# Designing an antibody Fv against a bacterial Trm112 family protein

An aspartate on a loop of our target, a bacterial Trm112 family protein, pairs with two lysines of the starting antibody, one from each chain. Around it lies a largely charged site with a small hydrophobic patch. Every structure and binding outcome here is a prediction, with no laboratory measurement behind it.

Target: MERVDPELVEILVCPKTRENVELASVEIVEKINQAISAKRIRNVDDQPVTEALQDGLIRDDGKIIYPIRDCIPVMLIGEGIPMDQLD

Starting antibody: VH: EVKLDETGGGLVQPGRPMKLSCVASGFPFNSATENWVRQSPEKGLEWVAQIYIDGDDPETYYSDSVKGRFTISRDDSKSSVYLQMNNLRAEDMGIYYCTSKFKYSYYWGQGTLVTVSA VL: DVVMTQTPLSLPVSLGDQASISCRSSQSLKNYNGNDMLHWYLQKPGQSPKLLIYKASTRASGVPDRFSGSGSGTDFTLKISRVEAEDLGVYFCSQTLDHPYTFGGGTKLEIK

The predicted pose of the binder on its target:
């Protein structure tokens, strides 16, 4: 399988708030990847995000997305990407 | 069966403090986000405060009307959330509800009445 | 702050009627994943609010299918296809997109 297991997504939560996460839409992943390629994206640790996302896990409130790379969710507080950077 | 039981309301003079408590059961409290919401005839339902986790540096939020006066806290070992209310004003009067968000459910307690005498 | 405006303020009905309640927000309630962070509650007399619909259109567990939610962005509607006596009370919309979370002023569903 080239994508993350949907059953795994159902049990994952935000590492900071424990709120549910869900798989981000294709549209949102494309928007983030466009902004990444334009060098406009930093993570919570204030590090540039330079690698495009395969997928993302967006928190239920929509405010933060966690990357999925090589079908592995990166569920670390500092790797979260604030979504308000897309404006 | 989910249950949220608020206590600590009553009559208080303006400028005085009061502490509300809420005890939860019937769901994983340590995986839920906790809020206080109040209801008055004049203003309807008003969100007051939110706390996401127990711990050393919990993420908390307050309405502007209570910032600096109210403090939300939680103790997951007791499945409890608290609201310390300082310098109470007449506009703080109302029924105070404890609410919990767990997954896609929003649970509400029965409320506790806070009356601030003139 | 996001202002939530409900109409009508009072909705008199006969049992068996269809009822429709509107909620409008001062800004879009769509989060970045495209979900509308708009929820509907019913407060029956003497009780606390109880969730009916979350994210605009999804019924909460145990809510009868005569309740449906629709709308997107800034305009939302709750419909009751055939009103029963147990449906009487005050309906509130609420948003959880941004702090402070805010509520509509309520719509009282009552017998004509």
């Amino acid at each position: 399988m080239e994508r993350v297991d949907p059953e795994l997504v159902e049990i994952l939560v935000c590492p900071k708030t424990r709120e549910n996460v869900e798989l981000a839409s294709v549209e949102i992943v494309e928007k983030i990847n466009q902004a990444i390629s334009a060098k406009r994206i930093r993570n919570v640790d204030d590090q540039p995000v330079t690698e495009a996302l395969q997928d993302g896990l967006i928190r239920d409130d929509g405010k933060i997305i966690y990357p999925i790379r090589d079908c592995i969710p990166v569920m670390l507080i500092g790797e979260g990407i604030p979504m308000d950077q897309l404006d | 069966e989910v249950k949220l039981d608020e206590t600590g309301g009553g009559l208080v003079q303006p400028g005085r403090p009061m502490k509300l408590s809420c005890v939860a059961s019937g769901f994983p409290f340590n995986s839920a986000t906790e809020n206080w919401v109040r209801q008055s005839p004049e203003k309807g339902l008003e969100w007051v405060a939110q706390i996401y986790i127990d711990g050393d540096d919990p993420e908390t939020y307050y309405s502007d009307s209570v910032k600096g006066r109210f403090t939300i806290s939680r103790d997951d070992s007791k499945s409890s959330v608290y609201l310390q209310m300082n310098n109470l004003r007449a506009e703080d009067m109302g029924i105070y509800y404890c609410t919990s968000k767990f997954k896609y459910s929003y649970y509400w307690g029965q409320g506790t009445l806070v009356t601030v005498s003139a | 702050d996001v202002v939530m405006t409900q109409t009508p303020l009072s909705l008199p009905v006969s049992l068996g009627d269809q009822a429709s309640i509107s909620c409008r927000s001062s800004q879009s309630l769509k989060n970045y994943n495209g979900n509308d962070m708009l929820h509907w509650y019913l407060q029956k007399p003497g009780q606390s609010p109880k969730l009916l619909i979350y994210k605009a259109s999804t019924r909460a567990s145990g809510v009868p299918d005569r309740f449906s939610g629709s709308g997107s962005g800034t305009d939302f509607t709750l419909k009751i296809s055939r009103v029963e006596a147990e449906d009487l009370g005050v309906y509130f919309c609420s948003q959880t997109l941004d702090h402070p979370y805010t509520f509509g002023g309520g719509t009282k569903l009552e017998i004509k």

Residues are numbered sequentially along each chain, not by an antibody scheme. Antibody residues are marked heavy or light, and all others are the target's. Each step is compared with the parent sequence, the best design so far.

Step 1. Q: Do Y to R at heavy position 104 and Y to F at light position 32 make the association less stable? A: Yes, it is predicted to be far less stable, and both edits are dropped. In the parent sequence, heavy Y104 in CDR-H3 only grazes N20 and D60, while light Y32 in CDR-L1 rests against G62, M83 and D84 and hydrogen-bonds to D87. The edited antibody cannot be placed reliably on the target. Losing the light-chain hydroxyl may matter, but this step cannot separate the two edits.

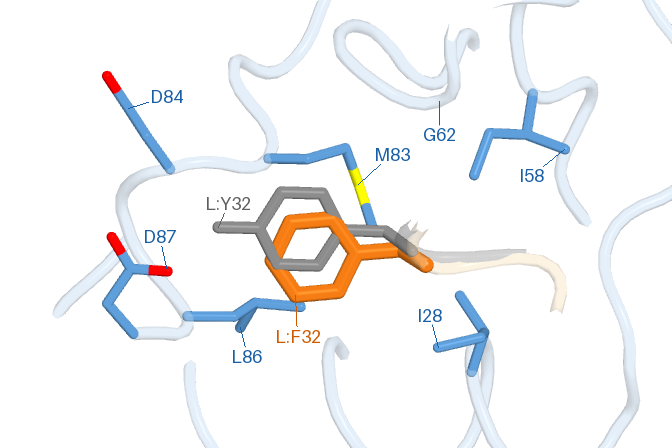
Light Y to F at position 32 near I28, M83, D84 and D87, with the old side chain gray, the new one orange and target residues blue. Each close-up shows one of several predicted models, with close polar atoms joined by dashes; the text follows the consensus of the predictions, so the two can differ.

Step 2. Q: Would K to N at light position 55 disrupt binding? A: Yes, predicted binding is severely disrupted, so the lysine stays. Light K55, in CDR-L2, forms a salt bridge with D60, the aspartate we began with. With asparagine, no dependable model of the complex emerges. A shorter, neutral amide presumably lacks both the reach and the charge to hold that carboxylate.

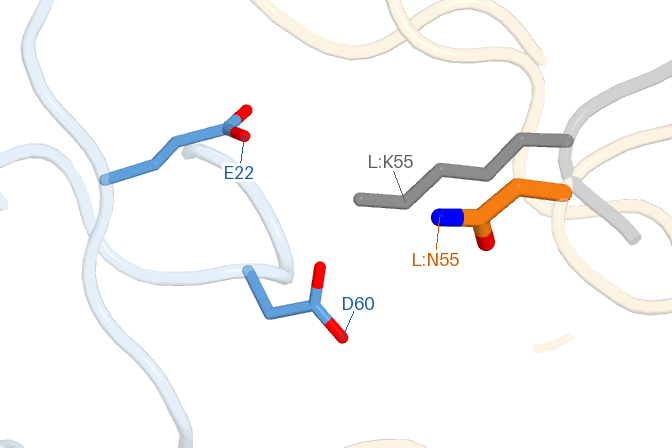
Light K to N at position 55, with target E22 and D60.

Step 3. Q: Does P to Y at heavy position 58 raise, lower or preserve binding? A: It raises predicted binding, and the edit is kept. Neither residue at this CDR-H2 position makes lasting contact with the target. Elsewhere, heavy D54 gains a salt bridge with K16, heavy G55 a backbone-to-backbone hydrogen bond with K16, and heavy Y104 a hydrogen bond to N20. Heavy Y52 lets go of E19, heavy I53 of T17, and light D98 of K63. Proline restricts the backbone, so replacing it may let the loop settle against K16.

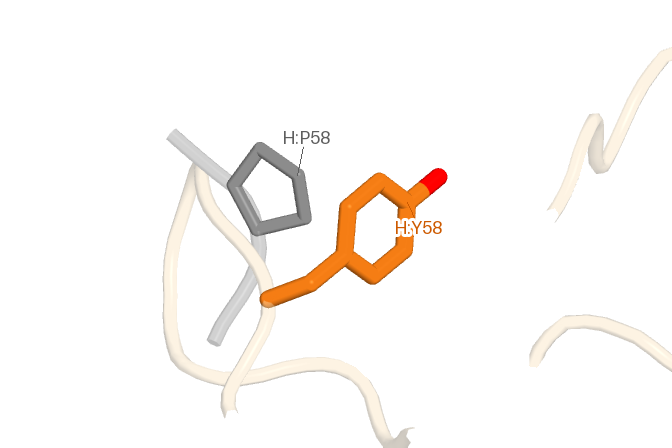
Heavy P to Y at position 58, with no target residue close enough to draw.

Step 4. Q: In your view, does S to L at heavy position 31 make the antibody stick better? A: No, computed binding is far worse, and serine is retained. Heavy S31, in CDR-H1, just brushes R18, and the leucine variant finds no convincing way to sit on the target. Perhaps there is too little room beside that arginine for a bulky, nonpolar side chain.

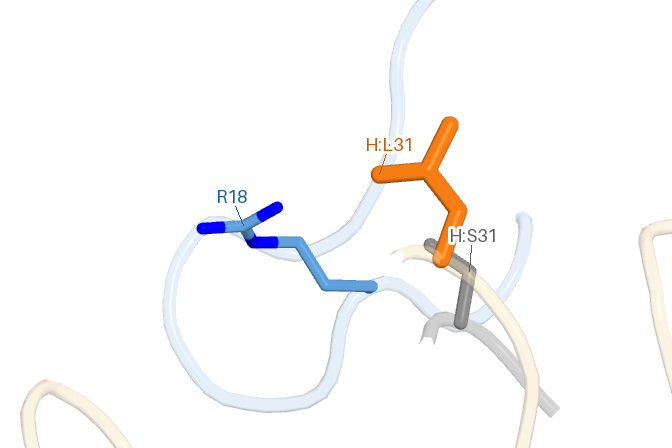
Heavy S to L at position 31, with target R18.

Step 5. Q: Does M to I at light position 37 improve complementarity at the interface? A: No, modelled binding worsens, so methionine stays. Both side chains at this CDR-L1 position make only glancing contact with D60, which leaves the result unexplained. Isoleucine branches close to the backbone and may fit its own loop less comfortably than flexible methionine.

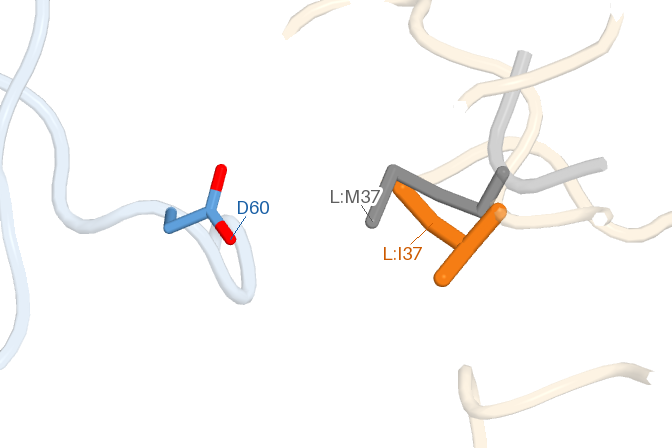
Light M to I at position 37, with target D60.

Step 6. Q: Does Y to R at heavy position 104, on its own, make the association less stable? A: No, it is predicted to become more stable, and arginine joins the parent sequence. Heavy Y104 lies against N20 and hydrogen-bonds to it, whereas the long, positive arginine forms a salt bridge with E10. Heavy K101 and heavy K103 take up contact with N20, and light Y54 gains a hydrogen bond to D60. This casts suspicion on the light-chain edit in step 1, although the parent sequence has changed since then.

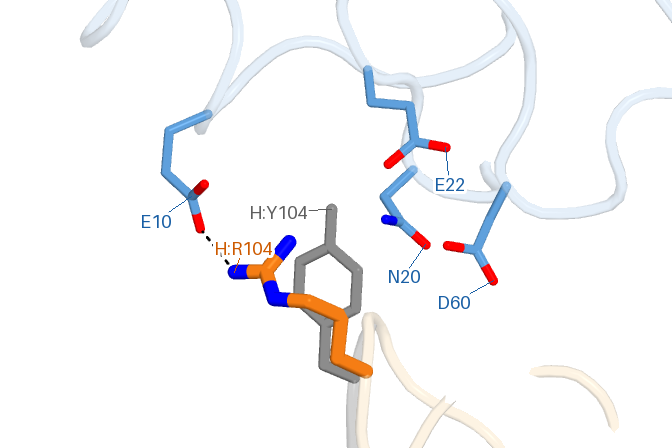
Heavy Y to R at position 104, with target E10, N20, E22 and D60.

Step 7. Q: Would N to I at light position 31 disrupt binding? A: No, it enhances predicted binding and is carried forward. Light N31, in CDR-L1, hydrogen-bonds to the backbone of D60 and leans on D61 and G62. Isoleucine keeps only the packing. Its neighbour, light Y32, trades G62 for I28 and L86, and light Y54 settles against D60. The links from heavy K101 to N20 and from light K55 to E22 disappear. Better burial of the hydrophobic patch plausibly outweighs those polar losses.

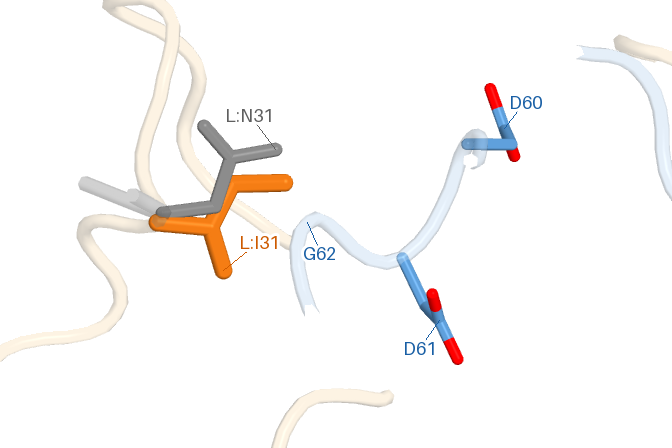
Light N to I at position 31, with target D60, D61 and G62.

Step 8. Q: Do I to L at heavy position 53 and R to N at heavy position 104 raise, lower or preserve binding? A: They lower predicted binding sharply, and neither is kept. Leucine in CDR-H2 sits against R18 as isoleucine does, and heavy S31 joins it there. Heavy N104, however, loses the salt bridge with E10 and merely skims N20 and D60. Light Y54 also leaves D60, and light K55 loses its bond to that residue's backbone. The missing charge is the likelier cause, though neither edit is tested alone.

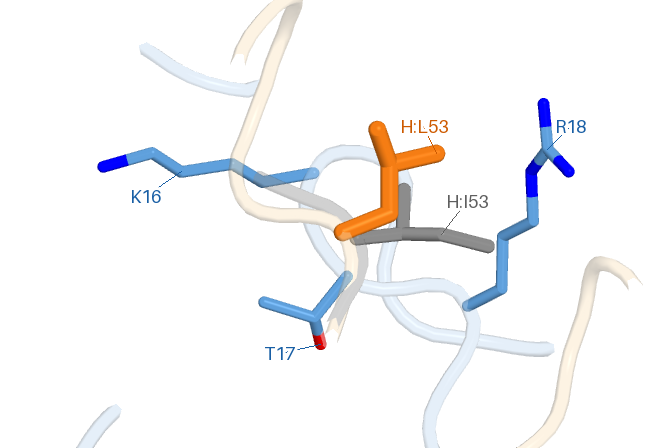
Heavy I to L at position 53, with target K16, T17 and R18.

Step 9. Q: Would you say that I to M at heavy position 53 and N to G at light position 33 make the antibody stick better? A: No, binding is expected to be worse, and the parent sequence stands. Methionine preserves the contact with R18. Light N33, in CDR-L1, hydrogen-bonds to E22 and the backbones of L23 and S25 while nestling against A24 and I58. Glycine hardly reaches I28 and I58, and light N35 loses its own bond to E22. Dismantling this network probably hurts, but methionine may contribute.

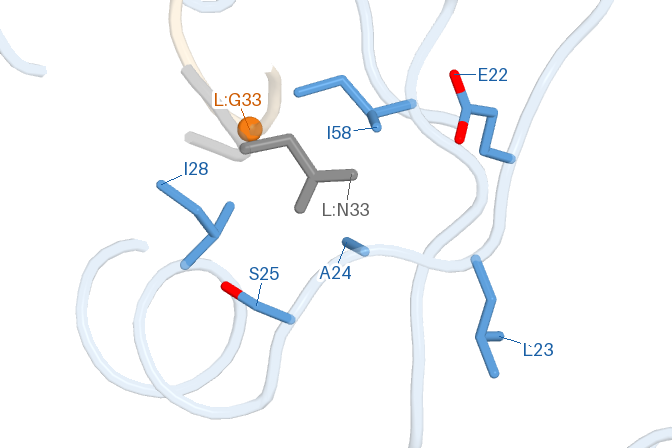
Light N to G at position 33, with target E22, L23, A24, S25, I28 and I58.

Step 10. Q: Do N to D at heavy position 30 and K to R at heavy position 103 improve complementarity? A: Yes, computed binding improves, and both are adopted. Heavy position 30, in CDR-H1, keeps its backbone hydrogen bond to R18, and heavy S31 closes in on the same arginine. In CDR-H3, heavy K103 scarcely meets N20 and D60, whereas arginine hydrogen-bonds to the backbone of E10. That bond could help, as could a negative charge near R18, so the credit remains unassigned.

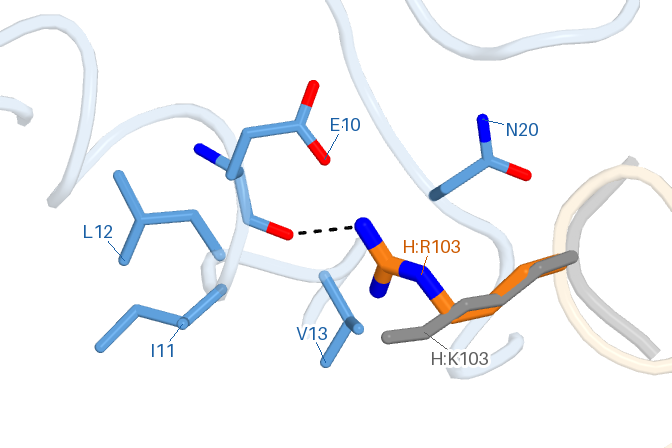
Heavy K to R at position 103, with target E10, I11, L12, V13 and N20.

Step 11. Q: Do N to H at light position 35 and S to T at light position 57 make the association less stable? A: No, the modelled association becomes more stable, and both enter the parent sequence. Histidine in CDR-L1 keeps asparagine's hydrogen bond to E22 and adds packing against it. Light position 57, in CDR-L2, has no persistent target contact either way. The ring's extra surface is a reasonable explanation, though an indirect effect of threonine is possible.

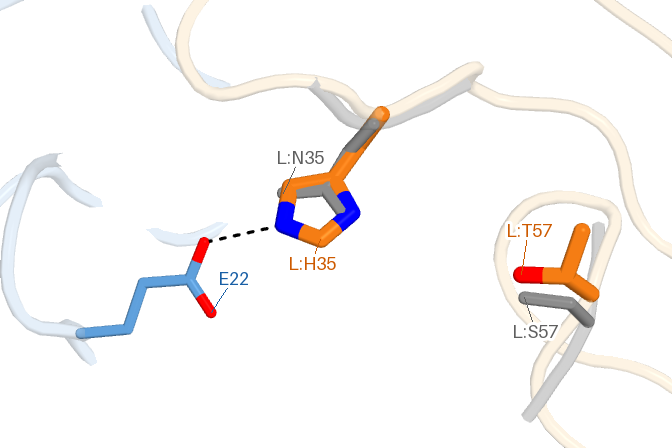
Light N to H at position 35 and S to T at position 57, with target E22.

Step 12. Q: Would I to E at heavy position 53 disrupt binding? A: Yes, predicted binding is badly disrupted, and isoleucine remains. Glutamate replaces packing against R18 with a salt bridge to it, and heavy D54 presses against K16. Meanwhile, heavy R103 loses a salt bridge with E10 that the parent sequence now has. A carboxylate is costly to pull out of water, and the new ion pair may not repay that cost and the lost contacts.

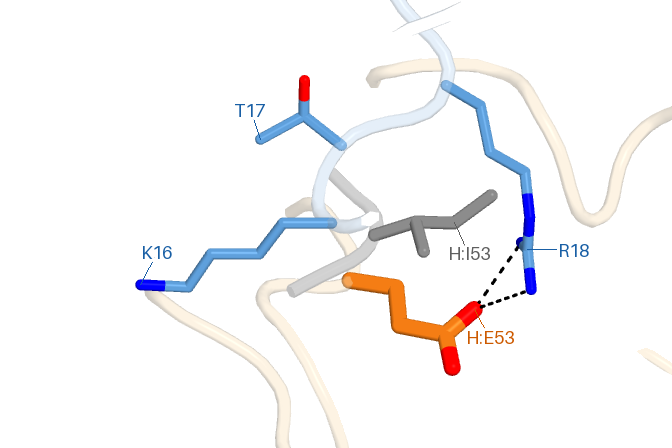
Heavy I to E at position 53, with target K16, T17 and R18.

Step 13. Q: Does K to I at heavy position 101 raise, lower or preserve binding? A: It lowers computed binding and is set aside. Heavy K101, in CDR-H3, forms a salt bridge with D60, while isoleucine holds on to nothing in the target. Light Y54 stops packing against D60, and the bridge from heavy R103 to E10 goes too. Together with step 2, this suggests that D60 is best served by both lysines.

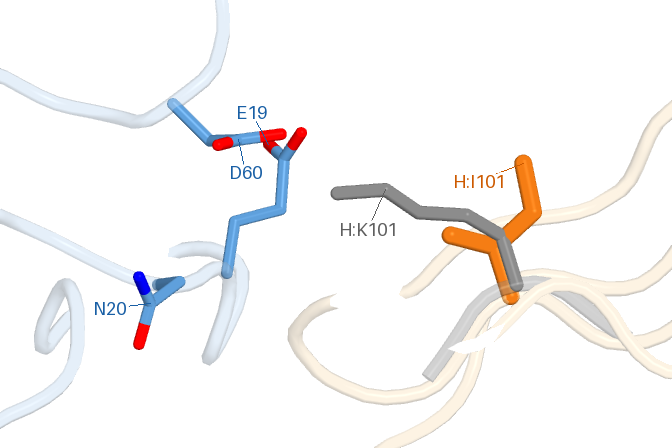
Heavy K to I at position 101, with target E19, N20 and D60.

Step 14. Q: What do you think: does N to F at light position 33 make the antibody stick better? A: No, predicted binding is far worse, so asparagine stays. Phenylalanine finds hydrophobic partners in I28, I58 and M83, but forfeits the hydrogen bonds to E22, L23 and S25. Light H35 loses its bond to E22, light Y32 its bond to the D87 backbone, and heavy R103 its bridge to E10. As with glycine in step 9, the missing amide seems important, and here the ring may also displace its neighbours.

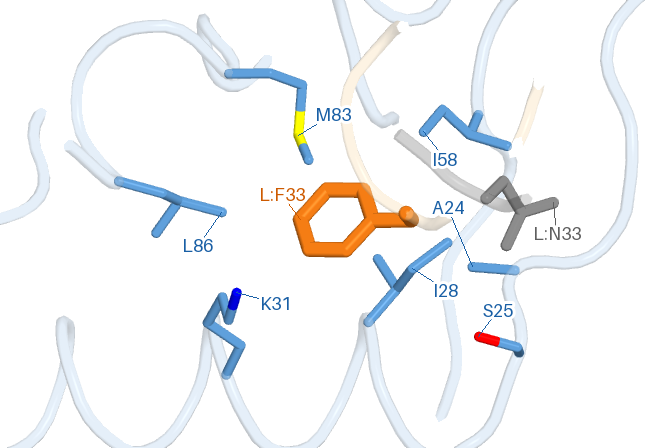
Light N to F at position 33, with target residues including A24, S25, I28, I58 and M83.

Step 15. Q: Do I to Y at heavy position 53 and G to T at heavy position 55 improve complementarity? A: No, modelled binding worsens, and both are discarded. Tyrosine stays against R18 and adds a hydrogen bond to it, threonine retains glycine's backbone bond with K16, and heavy D54 gains packing there. These contacts do not account for the decline. The CDR-H2 loop may need glycine's flexibility, or may accommodate the ring poorly.

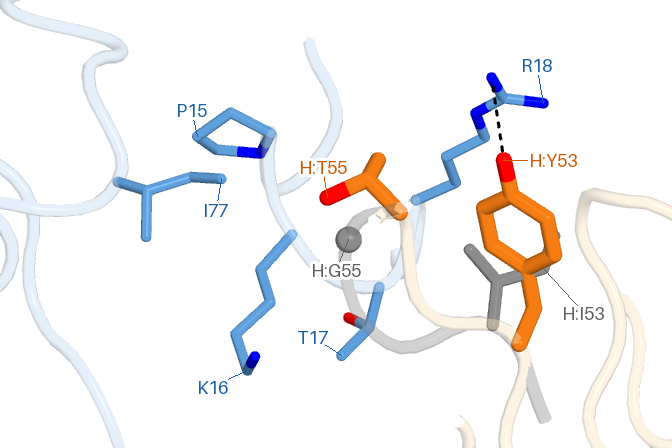
Heavy I to Y at position 53 and G to T at position 55, with target P15, K16, T17, R18 and I77.

Step 16. Q: Does Y to L at light position 32 make the association less stable? A: Yes, it is predicted to be less stable, and tyrosine is kept. Light Y32 covers I28, M83 and L86 and hydrogen-bonds to both the side chain and backbone of D87. Leucine touches I28, I58 and M83 but gives up L86 and D87, while heavy R104 replaces heavy R103 against N20. The patch appears to prefer a ring with a polar tip, consistent with step 1.

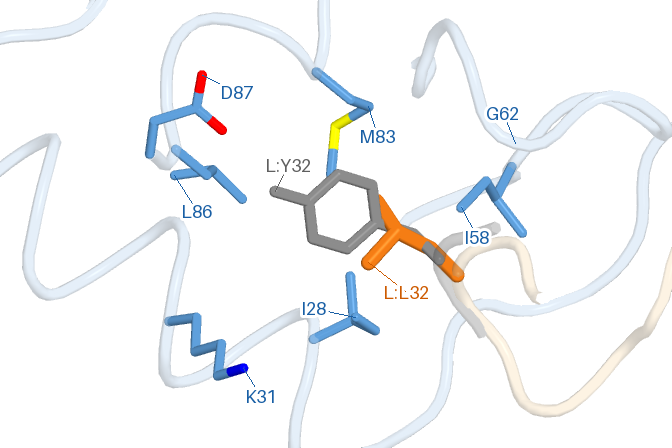
Light Y to L at position 32, with target residues including I28, I58, M83, L86 and D87.

The best design overall comes from step 11 and is predicted to bind far better than the start. Its heavy chain carries N to D at position 30, P to Y at 58, K to R at 103 and Y to R at 104. Its light chain carries N to I at position 31, N to H at 35 and S to T at 57.

Final antibody: VH: EVKLDETGGGLVQPGRPMKLSCVASGFPFDSATENWVRQSPEKGLEWVAQIYIDGDDYETYYSDSVKGRFTISRDDSKSSVYLQMNNLRAEDMGIYYCTSKFRRSYYWGQGTLVTVSA VL: DVVMTQTPLSLPVSLGDQASISCRSSQSLKIYNGHDMLHWYLQKPGQSPKLLIYKATTRASGVPDRFSGSGSGTDFTLKISRVEAEDLGVYFCSQTLDHPYTFGGGTKLEIK

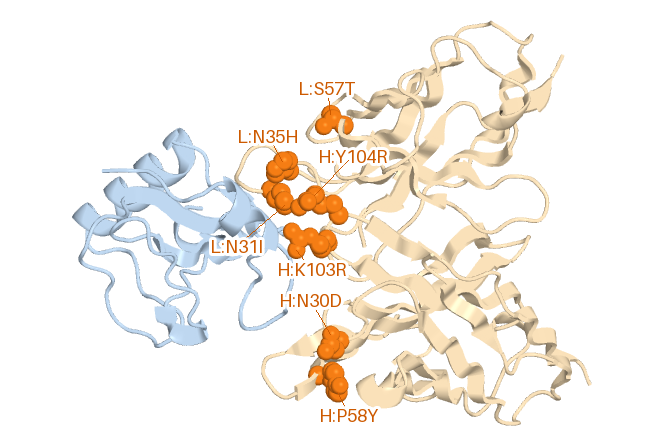
The whole final complex, with the target pale blue, the antibody pale orange and side chains that differ from the start as orange spheres.

So what does this target want? The predictions favor positive side chains at two acidic spots: heavy K101 and light K55 at D60, supported by light Y54, and heavy R103 and heavy R104 at E10. In CDR-L1, they favor nonpolar light I31 against D61 and G62, and light Y32 spanning the hydrophobic patch and D87. Beside these, the small amide of light N33 bonds to E22 and the nearby backbone, with light H35 also engaging E22. Along K16 to R18, they favor small heavy S31, nonpolar heavy I53, acidic heavy D54 and possibly glycine at heavy position 55, with tyrosine in place of proline at heavy position 58.

The same predictions argue against neutralizing the lysines at D60, crowding heavy position 31, placing an acid at heavy position 53, or trading the hydrogen bonds of light Y32 and light N33 for hydrophobic contact alone.